Mutating an antibody Fv against a DUF6504 domain-containing protein

The target is a DUF6504 domain-containing protein from Streptosporangiaceae: MRRYDEPATVHTDDNEQPTRFTAWGRDYAIAEILGPHWEEVLPWWTGEHAGQSLEERTVRHYRVRANGRQKSAVVELVQTGEEWRVVAVED

The starting antibody Fv, with its heavy chain (HC) and light chain (LC) each numbered sequentially: VH: QVQLVQSGAEVKKPGASVKVSCKASGYNSDIGRIHWVRQAPGQGLEWMGRILSFGGLTKYAPRLQDRVTMTRDTSTSTVYMELSSLRSEDTAVYYCARGYHSPMAYWGQGTTVTVSS VL: DVVMTQSPLSLPVTLGQPASISCKSSQSVEDSLGTIYLNWFQQRPGQSPRRLIYEGSNRASGVPDRFSGSGSGTDFTLKISRVEAEDVGVYYCMQNRTDLLTFGQGTRLEIK

All structures and binding outcomes here are computed predictions, not laboratory measurements.

Is leucine in place of HC Phe54 expected to increase the affinity of the starting design, which serves as the template until a step improves on it? No; a large decrease is expected. HC Phe54 packs against target Arg60 and Gln79, and its backbone hydrogen-bonds to target Glu16. The leucine variant cannot be placed reliably on the target, which suggests that a smaller hydrophobic group is no substitute for the flat ring.

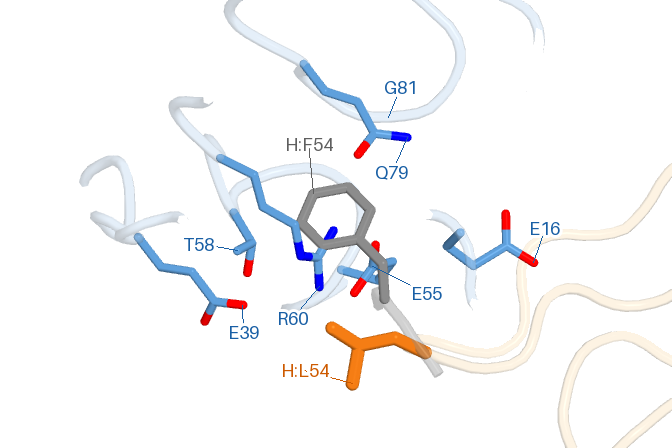
Leucine (orange) in place of HC Phe54 (gray), with target residues in blue, including Glu16, Arg60 and Gln79. Throughout, dashed lines are the polar contacts of just the one model drawn; only those that persist from model to model count as bonds in the text.

Would leucine in place of HC Phe54, asparagine in place of HC Gly99 and tyrosine in place of LC Asp31 be expected to raise or lower binding? Lower it greatly, most likely. In the template, the HC Gly99 backbone hydrogen-bonds to target Asp14, and LC Asp31 forms a salt bridge with target Arg20. No dependable complex emerges. The leucine is already damaging alone, so the other mutations cannot be judged.

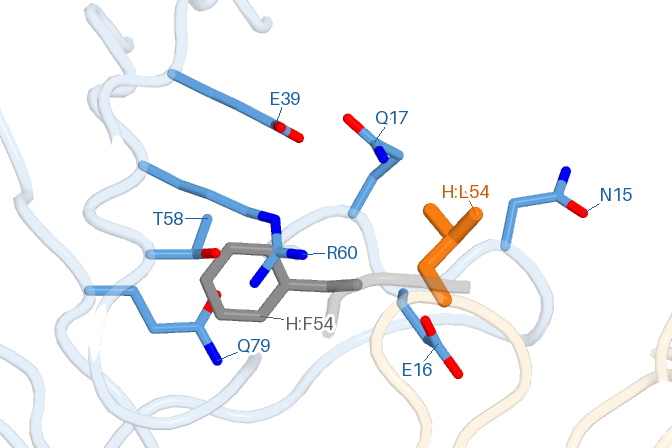
Leucine in place of HC Phe54, near target Asn15, Glu16, Arg60 and Gln79.

What is the predicted impact of aspartate in place of HC Phe54? Computed binding strength falls sharply, and the binding mode becomes uncertain. A carboxylate could in principle pair with target Arg60, but apparently cannot make up for the ring's packing.

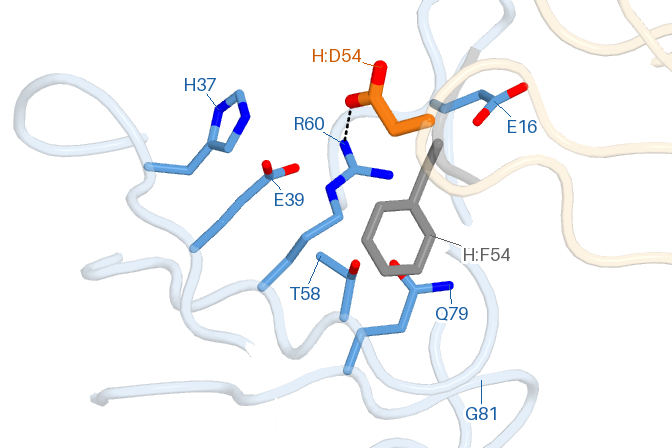
Aspartate in place of HC Phe54, with target Glu16, Glu39, Arg60 and Gln79.

Is asparagine in place of HC Phe54 tolerated without loss of affinity? No, much of the predicted affinity is lost. This neutral side chain also yields no trustworthy placement, so the common problem is probably the missing ring against target Arg60 and Gln79, rather than charge.

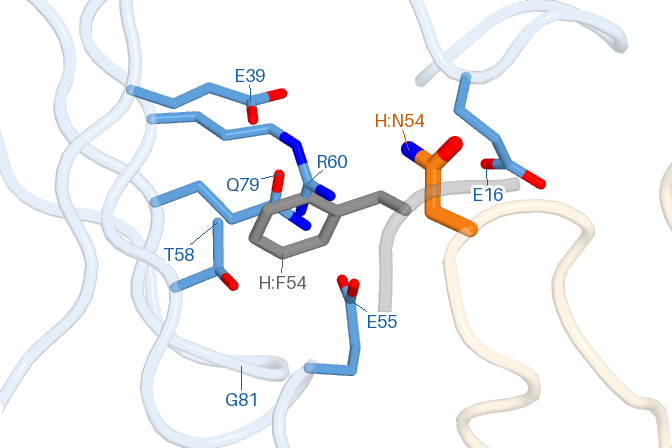
Asparagine in place of HC Phe54, with target Thr58, Arg60 and Gln79.

Is histidine in place of HC Leu57 expected to increase affinity? No; a decrease is expected. The leucine rests against target Gly81 and Glu82. A polar ring may suit that loop less well, though the variant's structure is too uncertain to tell.

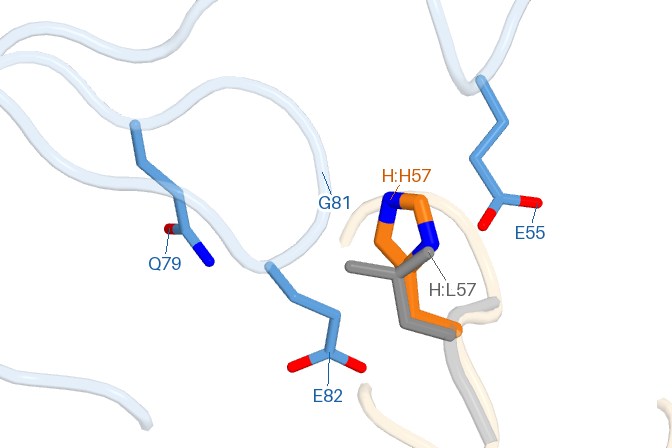
Histidine in place of HC Leu57, overlaid on the template's pose beside target Gly81 and Glu82.

Relative to the template, would tyrosine in place of HC Pro103 raise or lower binding? Neither; predicted binding stays about the same, and the proline is kept. Proline only grazes target Asp14, as tyrosine does target His11 and Thr12. Elsewhere, new hydrogen bonds to target Asp13 and Asp14 may offset contacts lost with target Asn15 and Glu16.

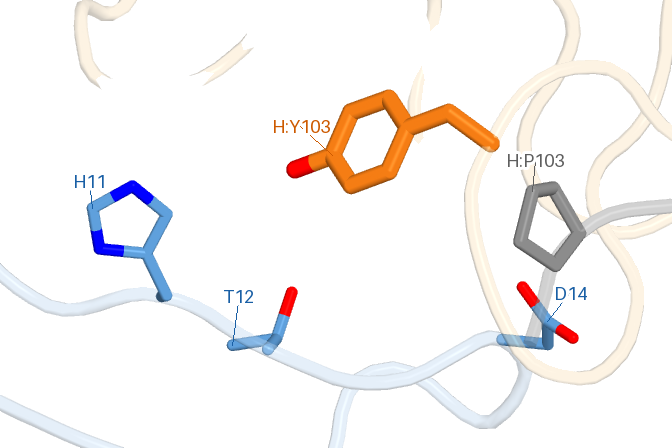
Tyrosine in place of HC Pro103, near target His11, Thr12 and Asp14.

How do proline in place of HC Arg33, threonine in place of HC Ser53 and glycine in place of HC Arg98 affect binding strength? It decreases steeply in the prediction. In the template, HC Arg33 hydrogen-bonds to target Thr12 and holds target Asp14 through a salt bridge and a backbone hydrogen bond. HC Ser53 and HC Arg98 hydrogen-bond to target Glu16 and Asn15, respectively. The variant has no reliable fit, and no single mutation can be blamed.

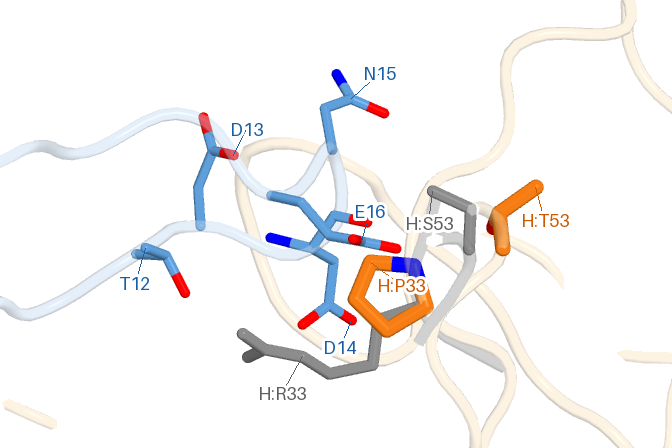
Proline in place of HC Arg33 and threonine in place of HC Ser53, overlaid on the template's pose along target Thr12 to Glu16.

Is tyrosine in place of LC Thr35 tolerated without loss of affinity? Yes, and predicted affinity even improves greatly, making this variant the template. Threonine has no lasting contact, whereas tyrosine reaches target Arg20, plausibly because an aromatic ring packs well against arginine. Elsewhere, hydrogen bonds form to target Asp13 and Asp14 and LC Leu33 meets target Gly68, while contacts with target Asn15 and a hydrogen bond to target Glu16 disappear.

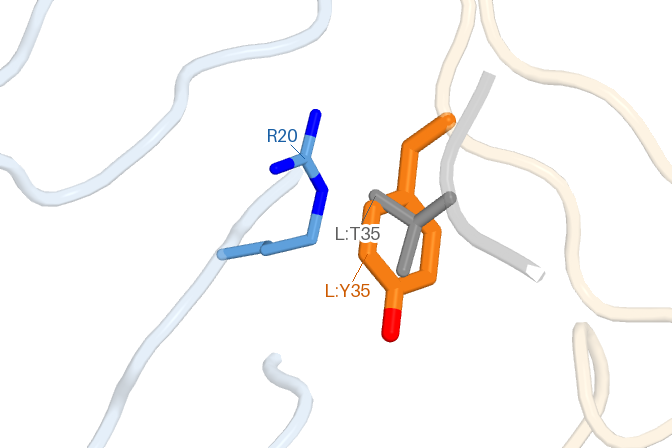
Tyrosine in place of LC Thr35, beside target Arg20.

Is aspartate in place of LC Leu33 expected to increase affinity? No; a large decrease is expected. The leucine lies against target Asp27, Tyr28, Ala29, Gly68 and Arg69. Aspartate gives no credible complex, perhaps because it removes nonpolar packing and brings a like charge toward target Asp27.

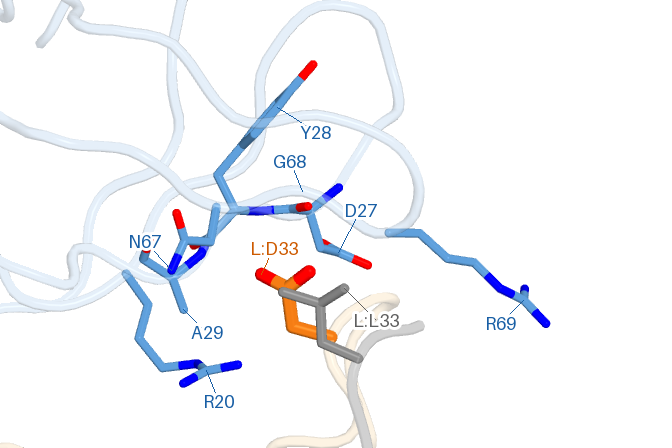
Aspartate in place of LC Leu33, overlaid on the template's pose among target Asp27, Tyr28, Ala29 and Arg69.

Would histidine in place of HC Gly55, methionine in place of HC Ser102 and glutamine in place of LC Asp31 be expected to raise or lower binding? Lower it substantially, most likely. The original HC residues only brush target Glu55 and Asp14, whereas LC Asp31 pairs with target Arg20. Losing that charge may matter, but so may the added bulk, and the unsettled structure cannot separate them.

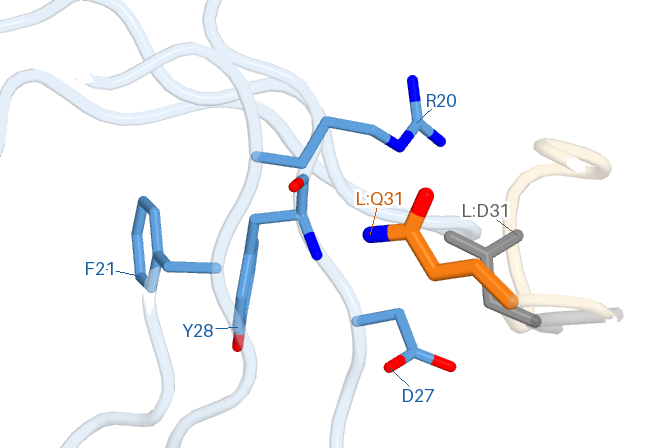
Glutamine in place of LC Asp31, overlaid on the template's pose near target Arg20 and Asp27.

What is the impact of threonine in place of LC Ser32? Predicted binding strength is essentially unaffected, and the serine stays. Both residues hydrogen-bond to target Asp27 through backbone and side chain, so their shared hydroxyl seems to serve equally well.

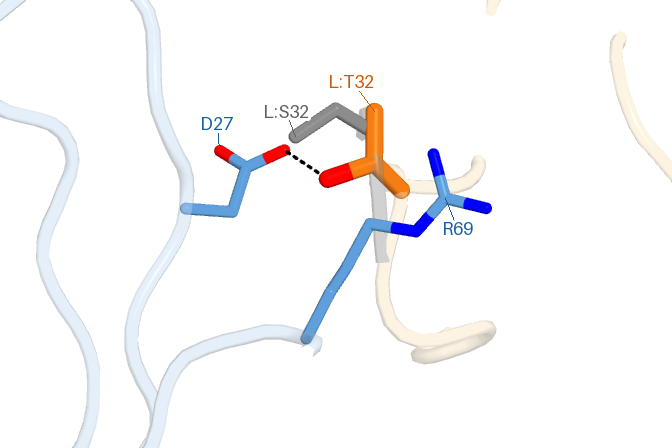
Threonine in place of LC Ser32, with target Asp27 and Arg69.

Are tyrosine in place of HC Phe54, isoleucine in place of HC Leu57 and alanine in place of LC Tyr37 tolerated together? No, predicted affinity drops heavily, with no clear binding mode. Tyrosine preserves the ring at HC 54, and isoleucine reshapes the side chain touching target Gly81. Alanine strips away a side chain that packs against target His11 and hydrogen-bonds to target Arg20, a plausible cause that this step does not isolate.

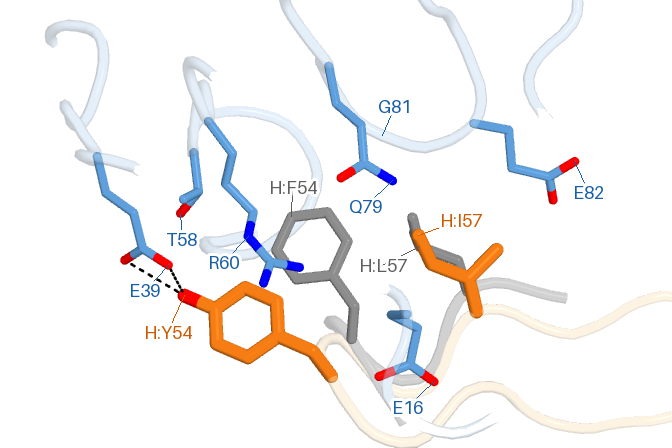
Tyrosine in place of HC Phe54 and isoleucine in place of HC Leu57, with target Arg60, Gln79, Gly81 and Glu82.

Is asparagine in place of HC Arg33 expected to increase affinity? No; a large decrease is expected. In the current template, the arginine hydrogen-bonds to the backbone of target Thr12 and Asp13 and to that threonine's side chain. Asparagine is probably too short to do the same, and the variant cannot be positioned with confidence.

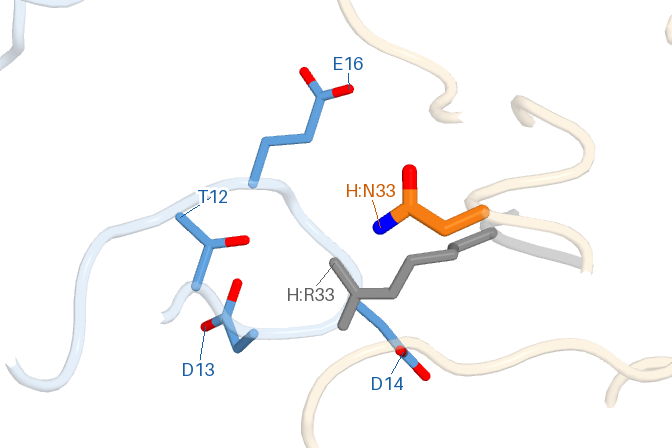
Asparagine in place of HC Arg33, near target Thr12, Asp13 and Asp14.

Would serine in place of HC Asp30, leucine in place of HC Gly55 and asparagine in place of HC His101 raise or lower binding? Lower it greatly, according to the prediction. HC 30 makes no stable contact either way. The leucine packs against target Arg60 while HC Phe54 loses that contact, hinting at competition, and HC 101 loses its backbone hydrogen bond to target Asp14. Either loss could contribute.

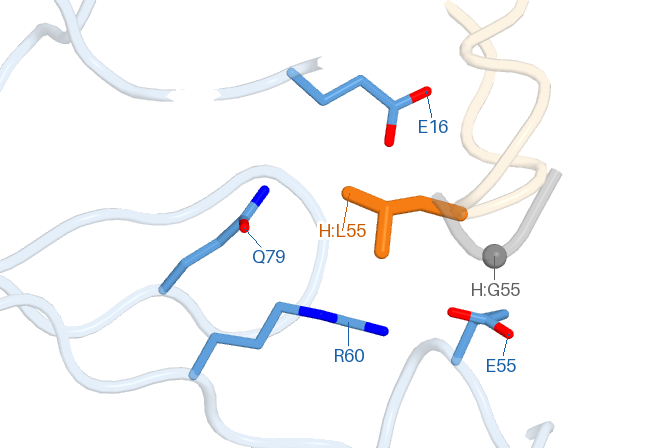
Leucine in place of HC Gly55, with target Glu55, Arg60 and Gln79.

How does lysine in place of HC Leu52 affect binding strength? Modelled strength is about unchanged, so the template keeps leucine. Lysine retains the packing against target Glu16 and adds a salt bridge to target Glu82, while neighbouring contacts with target Glu16 rearrange. The cost of taking charges out of water may cancel the gain.

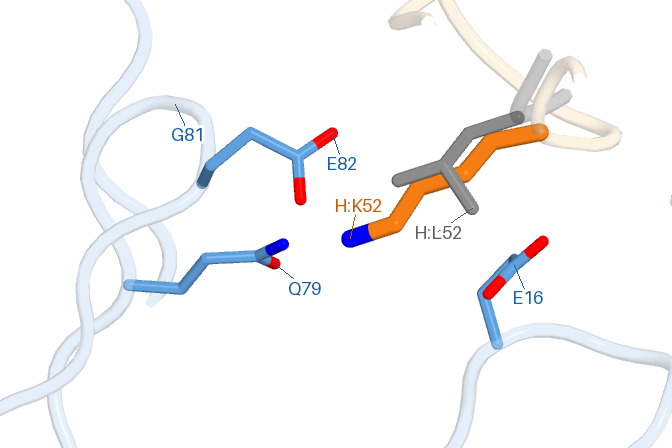
Lysine in place of HC Leu52, near target Glu16 and Glu82.

Is threonine in place of LC Asp31 tolerated without loss of affinity? No, a large loss is predicted. The salt bridge to target Arg20 vanishes, threonine scarcely reaches target Asp27, and LC Leu33 loses touch with target Gly68. The bridge seems to outweigh any repulsion between the original aspartate and target Asp27.

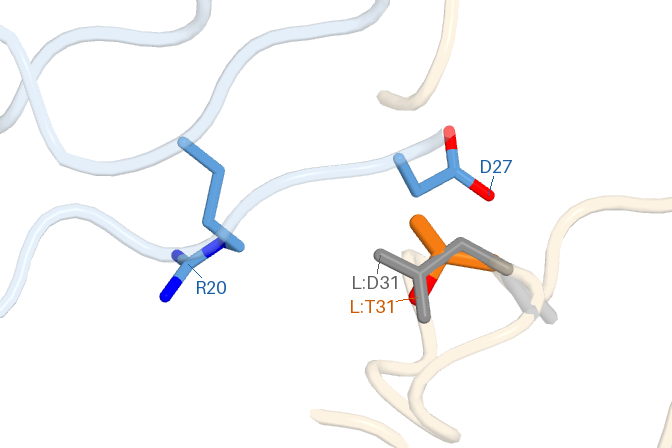
Threonine in place of LC Asp31, with target Arg20 and Asp27.

Are threonine in place of LC Asp31 and aspartates in place of LC Ser32 and LC Tyr35 expected to increase affinity? No; a large decrease is expected. This step replaces two partners of target Arg20 and puts an acid where serine bonds to target Asp27. No convincing complex results, though the threonine alone could account for a large loss.

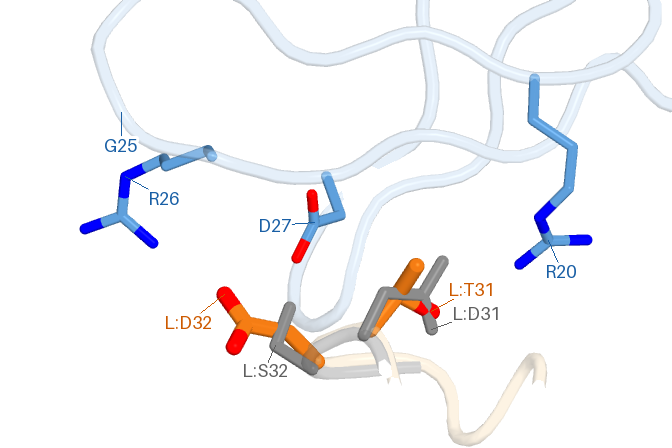
Aspartate in place of LC Ser32 and threonine in place of LC Asp31, overlaid on the template's pose near target Arg20 and Asp27.

Would tyrosine in place of HC Phe54, lysine in place of HC Arg98 and phenylalanine in place of LC Tyr37 be expected to raise or lower binding? Raise it, most likely, and all three join the template. HC Tyr54 keeps the old contacts and adds hydrogen bonds to the backbone of target Thr58, Gln79 and Gly81, presumably through its hydroxyl. HC Lys98 only skims target Asp14, where arginine has no steady contact. LC Phe37 stays against target His11 and trades a hydrogen bond to target Arg20 for packing, while LC Arg97 loses a salt bridge to target Asp27. The new hydrogen bonds may explain the gain, but HC Tyr54 is never tried alone and also appears in a much poorer combination.

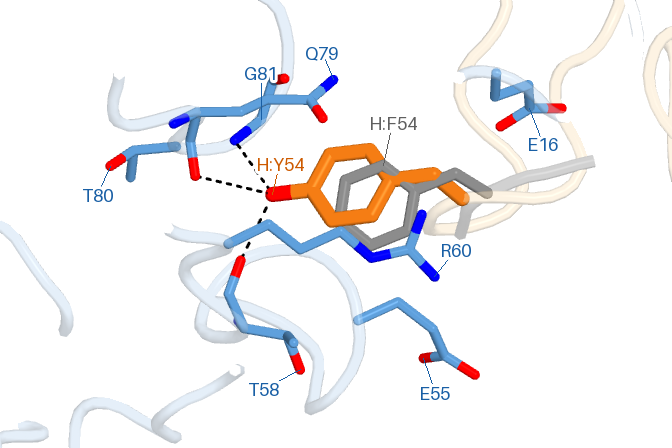
Tyrosine in place of HC Phe54, among target Glu16, Thr58, Arg60, Gln79 and Gly81.

The best design overall carries HC Tyr54, HC Lys98, LC Tyr35 and LC Phe37: VH: QVQLVQSGAEVKKPGASVKVSCKASGYNSDIGRIHWVRQAPGQGLEWMGRILSYGGLTKYAPRLQDRVTMTRDTSTSTVYMELSSLRSEDTAVYYCAKGYHSPMAYWGQGTTVTVSS VL: DVVMTQSPLSLPVTLGQPASISCKSSQSVEDSLGYIFLNWFQQRPGQSPRRLIYEGSNRASGVPDRFSGSGSGTDFTLKISRVEAEDVGVYYCMQNRTDLLTFGQGTRLEIK

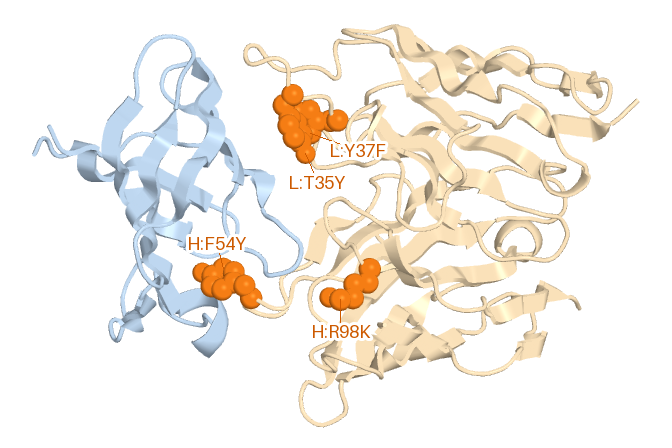
The whole final complex, with the target pale blue, the binder pale orange and side chains that differ from the start as orange spheres.

This design is predicted to bind far better than the starting one, with moderate confidence in its modelled interface.

On the heavy chain, the predictions favor an aromatic ring at HC 54 against target Arg60 and Gln79, with tyrosine also able to reach the target's backbone. They favor a long hydrogen-bond donor, arginine, at HC 33 for target Thr12 and Asp13, and leucine over histidine at HC 57. On the light chain, they favor surrounding target Arg20 with an acid at LC 31 and aromatic rings at LC 35 and, less certainly, LC 37. A small hydroxyl residue at LC 32 and a nonpolar one at LC 33 suit the patch around target Asp27.

The predictions argue against leucine or small polar residues at HC 54, shortening HC Arg33, neutralizing LC Asp31 and placing an acid at LC 33. They also caution against counting on an extra salt bridge, which brings no expected gain at HC 52.